Q: A single tyrosine stands among the leucines, methionine and histidines of this helical site on SS18 like 2, from owls (Strigidae), possibly one domain of the protein. A 92-residue minibinder meets it with two helices.

The target: MLKTKSGHLCLYMYMKLLEENDQLIRCIVEYQSKGRATDCVQYQHILHRNLIYLATIADATPPSSQKTVD

The starting binder: MSKEIEKLIKKGIKRKIILKPYAKEIKKKKKKKKKKKKEEEEEEEILEIIELVIEVADKMGEKLAKETGSPEAAEVFKKLLRQALLLLKLAN

What kind of evidence is there?

A: The structures are models, and every effect on binding is predicted from them, not measured.

Q: What does K63R do, in the binder's first helix?

A: It is expected to reduce affinity. Arginine keeps lysine's hydrogen bond to the target's I57 backbone but loses contact with A58. Binder K59 gains a salt bridge, yet other contacts lapse, so the longer side chain may fit less well here. The start remains the running best.

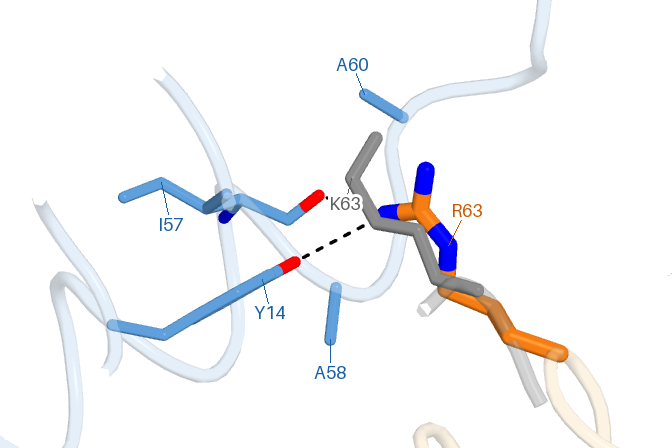
K63R near target Y14, I57, A58 and A60, with the old side chain gray, the new one orange and target residues blue. Each close-up shows one of several predicted models, with close polar atoms joined by dashes; the discussion ignores those that don't recur across predictions.

Q: And E42F, earlier in that helix?

A: Predicted binding is about the same. Glutamate only grazes the target, whereas phenylalanine lies against its I28, Q32, A37 and Q44. Binder I46 and I49 lose touch with Q44, perhaps cancelling the gain. It is not kept.

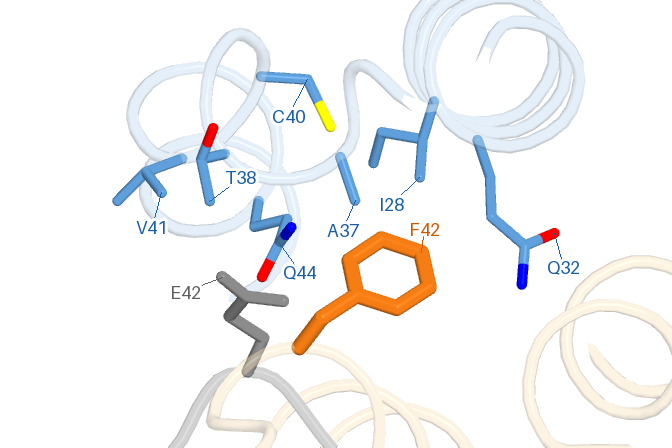
E42F with target I28, Q32, A37 and Q44.

Q: What about E42I?

A: This variant ranks better and becomes the running best. Isoleucine nestles against target A37, T38 and V41, a largely nonpolar patch that probably suits it better than a charge. Binder E45 also gains hydrogen bonds to target Q44 and H48.

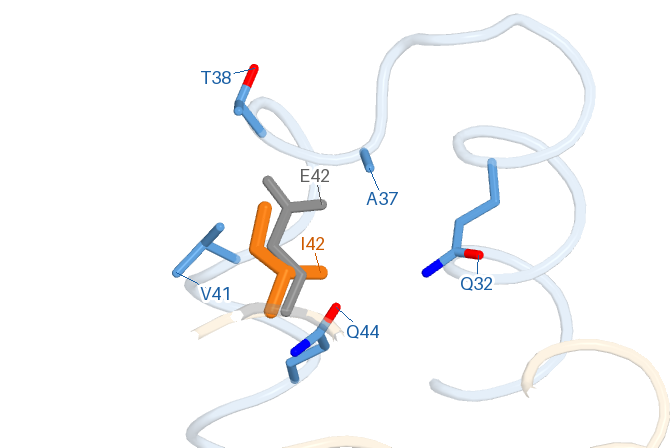
E42I beside target A37, T38 and V41.

Q: How does I49L fare, further along?

A: It scores below the running best and is dropped. Both isomers touch target L47, H48 and L51, but binder E45 and E48 lose their contacts with H48. The different branching may disturb these neighbors.

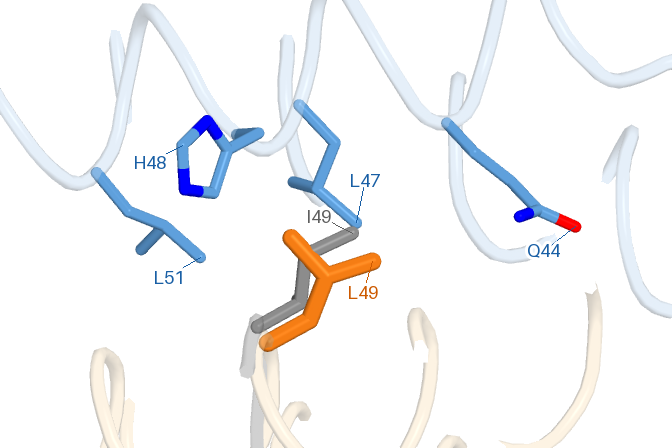
I49L facing target L47, H48 and L51.

Q: What comes of E55Y, also in the first helix?

A: Expected affinity hardly changes. The glutamate has no consistent partner, while tyrosine reaches target A55 and hydrogen-bonds to D59. However, the binder shifts and its K59 loses contact with D59, possibly an even trade. E55 stays.

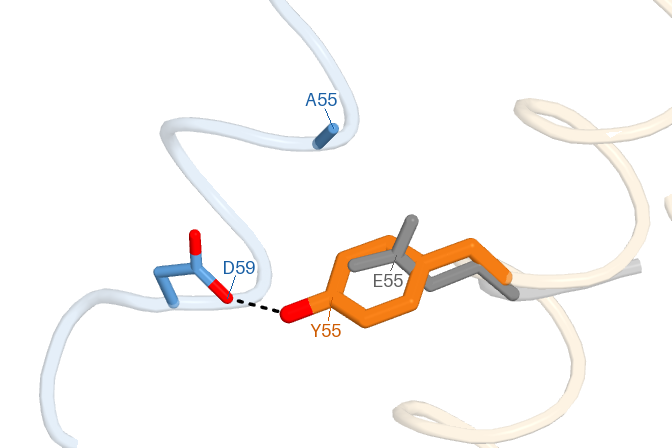
E55Y with target A55 and D59.

Q: And I42V?

A: The two rank about level. Valine gives up the packing against target A37, T38 and V41, while its backbone hydrogen-bonds to Q44. A smaller branched side chain seems tolerated, but I42 stays.

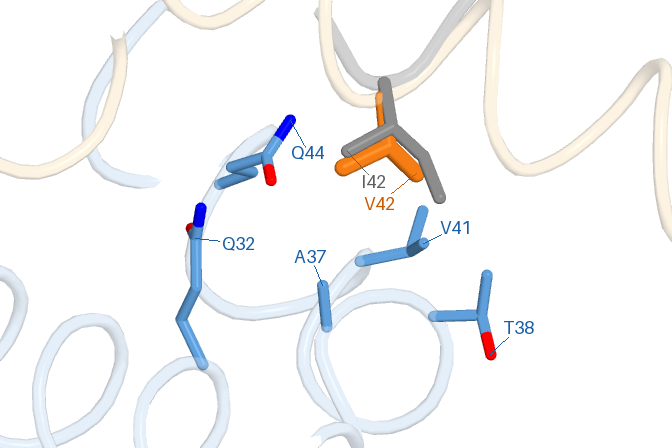
I42V near target A37, T38, V41 and Q44.

Q: What does E45N do, a turn along?

A: It is predicted to impair binding. Glutamate hydrogen-bonds to target Q44, H45 and H48, while the shorter, neutral asparagine holds only Q44. Lost reach or lost charge could be responsible, and E45 remains.

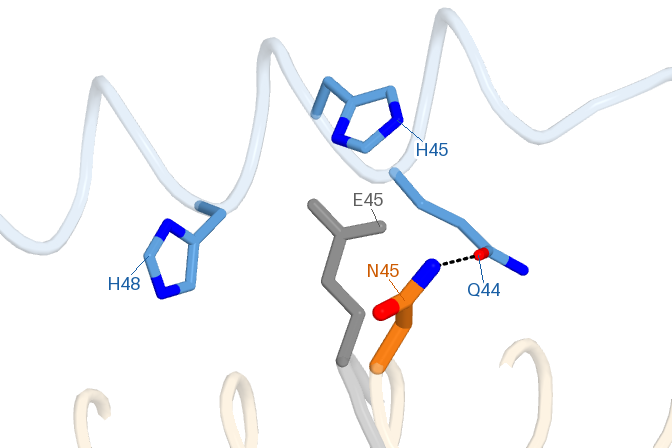
E45N opposite target Q44, H45 and H48.

Q: What about V76I, in the second helix?

A: Predicted binding is essentially unchanged. Valine already rests against target Y14, M15 and L18, and isoleucine adds L11. This hydrophobic surface appears to accept either, and V76 stays.

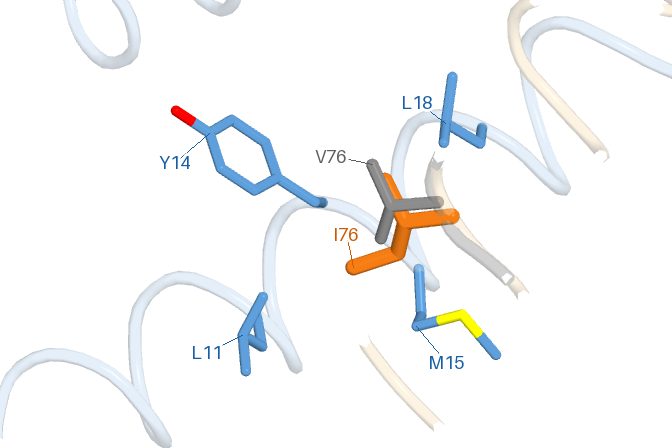
V76I against target L11, Y14, M15 and L18.

Q: And A73G nearby?

A: It scores about the same and is not kept. Alanine only brushes target L11, and glycine makes no lasting contact. Binder V76 loses packing against target Y14 and M15, while binder M60 and L64 gain contacts, which may compensate.

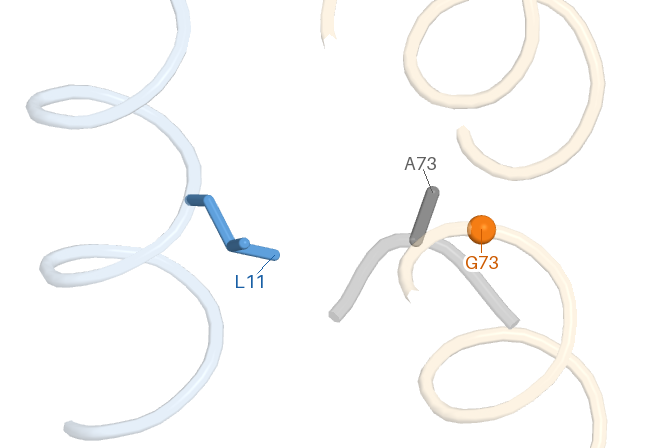
A73G beside target L11.

Q: How does E45Q compare?

A: Predicted binding is weaker, so E45 stays. Glutamine has glutamate's length, yet merely skims target Q44, H45 and H48 without the hydrogen bonds. That suggests the carboxylate itself matters, plausibly as an acceptor for the histidines.

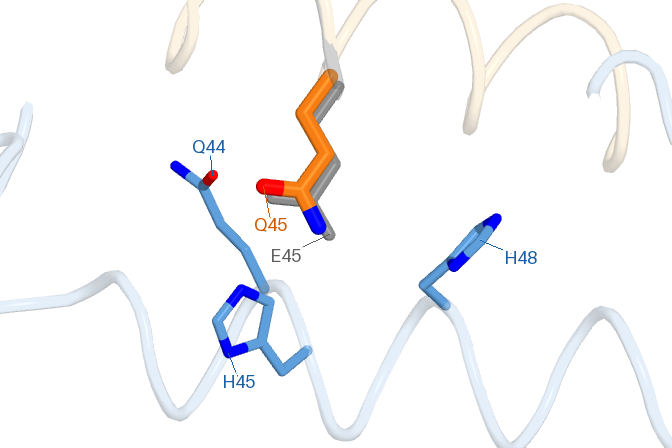
E45Q with target Q44, H45 and H48.

Q: What does I46M do, next door?

A: It is expected to enhance affinity and joins E42I in the running best. Methionine leans on target Q44 just as isoleucine does, and binder I49 regains contact there. Flexibility may help, but the contacts do not clearly explain the gain.

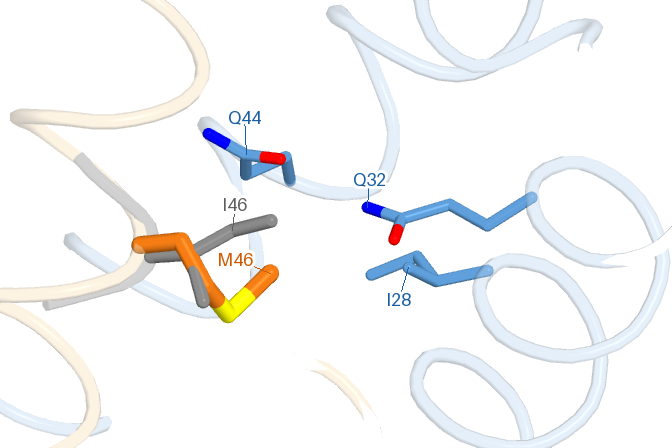
I46M near target I28, Q32 and Q44.

Q: What about L52I+E67R+L80Q, in the first helix, loop and second helix?

A: The variant ranks far worse and is discarded. The binder takes a different pose, with position 52 no longer touching target L51 and I52. The loop arginine finds target T61. Glutamine at 80 keeps leucine's contact with target L18, reaches I25, and hydrogen-bonds to N21 and the L18 backbone. Lost hydrophobic packing may outweigh these additions, though no single mutation can be blamed.

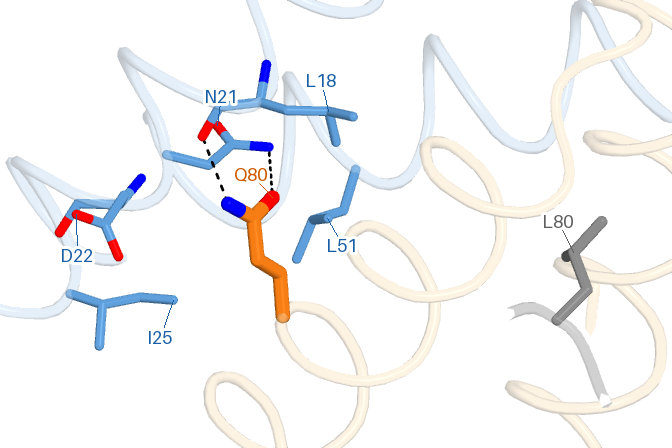
L80Q near target L18, N21 and I25, with the old binder laid onto the new pose.

Q: And I42F?

A: It scores below the running best, so I42 stays. The ring trades target T38 and V41 for A37, C40 and Q44, and binder E45 loses its hydrogen bond to Q44. As with E42F, the bulk seems to cost neighboring contacts.

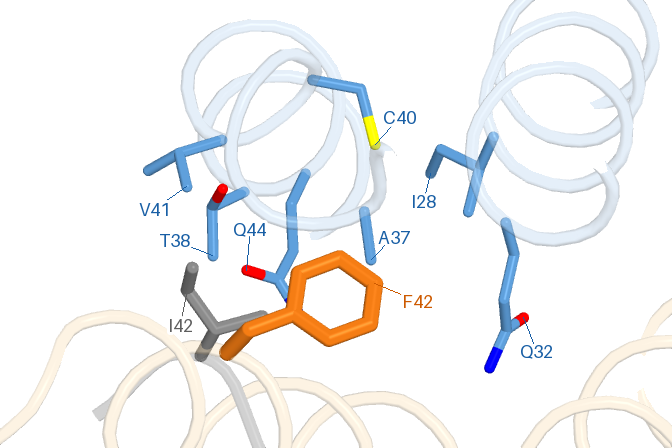
I42F among target A37, T38, C40, V41 and Q44.

Q: What happens with E67I+E72F+L87E, in the loop and second helix?

A: Predicted binding is far weaker, and none is kept. The variant cannot be placed reliably, so its contacts are unknown. Beforehand, binder E67 has no regular partner, E72 grazes target L11, and L87 rests on target I25. A charge against that isoleucine is a plausible problem, but it is not isolated.

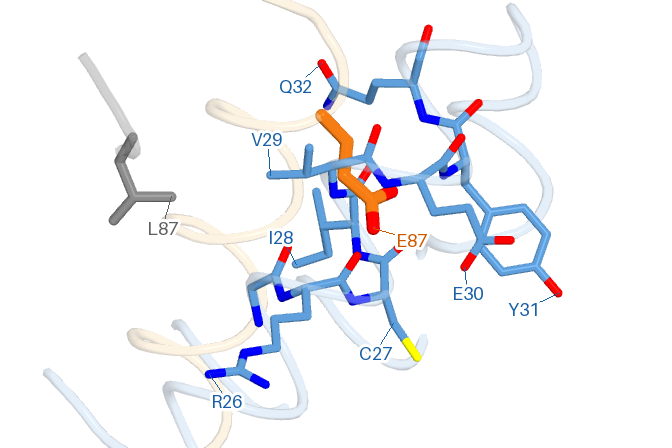
L87E near target I25, I28 and V29, with the variant laid onto the earlier design's pose.

Q: How about E45L?

A: It is expected to reduce affinity sharply and is dropped. Leucine still touches target Q44, H45 and H48, but its side chain cannot hydrogen-bond. Alongside the asparagine and glutamine variants, this suggests that filling the space cannot replace glutamate's polar bonds.

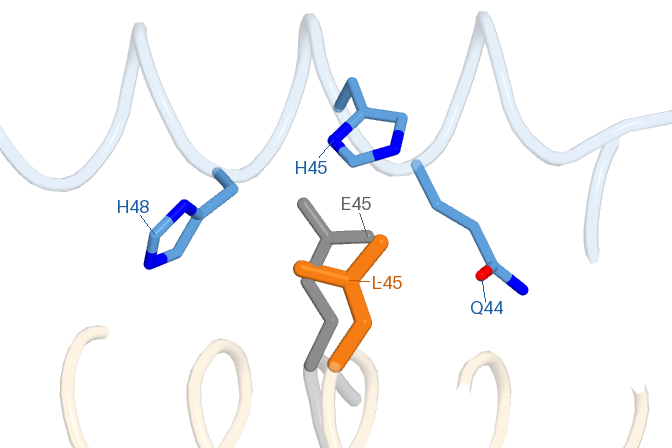
E45L against target Q44, H45 and H48.

Q: And M1S+V53Y+K63R, at the N-terminus and in the first helix?

A: Together they are predicted to improve binding, and all are kept. Position 1 stays clear of the target. Tyrosine at 53 retains valine's contact with target L51 and adds a hydrogen bond to N21. Where K63 only brushes target Y14, I57 and A58, arginine now touches L11 and hydrogen-bonds to the G7 backbone. K63R alone ranks worse in the starting design, so context may matter, but no one mutation can take the credit.

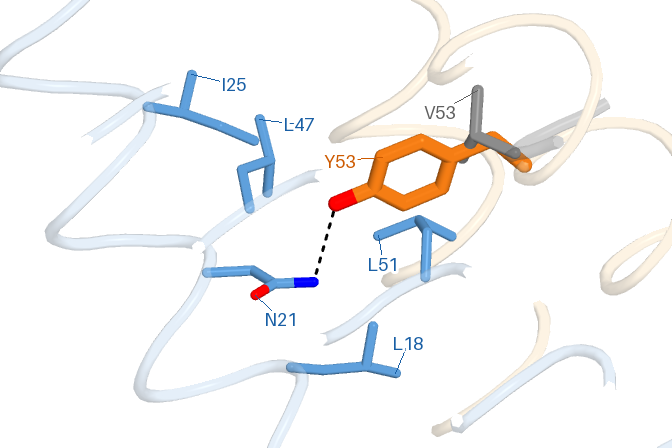
V53Y with target L18, N21, I25, L47 and L51.

Q: Which design is best overall?

A: The one carrying M1S+E42I+I46M+V53Y+K63R. It ranks far better than the start, and its interface is predicted with confidence.

Its sequence: SSKEIEKLIKKGIKRKIILKPYAKEIKKKKKKKKKKKKEEEIEEEMLEIIELYIEVADKMGERLAKETGSPEAAEVFKKLLRQALLLLKLAN

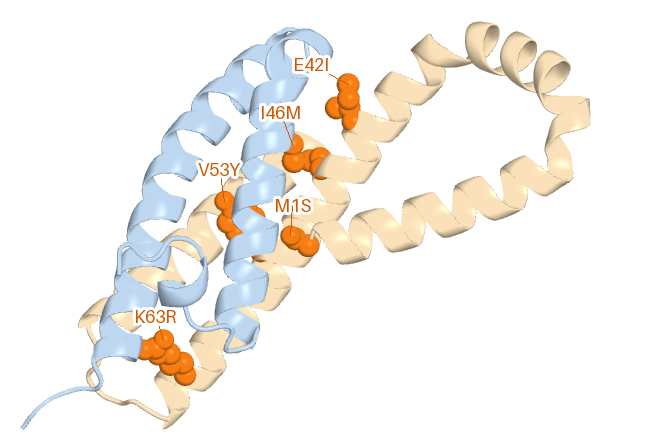
The final complex, with the target pale blue, the binder pale orange and side chains that differ from the start as orange spheres.

Q: What does this target want from a binder?

A: The predictions favor glutamate at binder position 45, bonding to target Q44, H45 and H48. Around it they prefer a compact, branched hydrophobic residue at 42, methionine at 46 and isoleucine at 49.

In the best model, binder L52, V56 and M60 extend the nonpolar face along the first helix, while V76, L80, L86, L87 and L90 cover the target's stretch from L11 to V29. Binder K59 and K79 form salt bridges with target D59 and D22, and Q83 adds hydrogen bonds. Y53 and R63 contribute polar contacts too, though they are favored only as part of a combination.

The predictions argue against neutral replacements at 45, especially leucine, against trading isoleucine for phenylalanine at 42, and against leucine at 49. Polar residues at 80 or 87 are suspect, but appear only alongside other mutations. Extra contacts at 55 or 76 bring no predicted gain.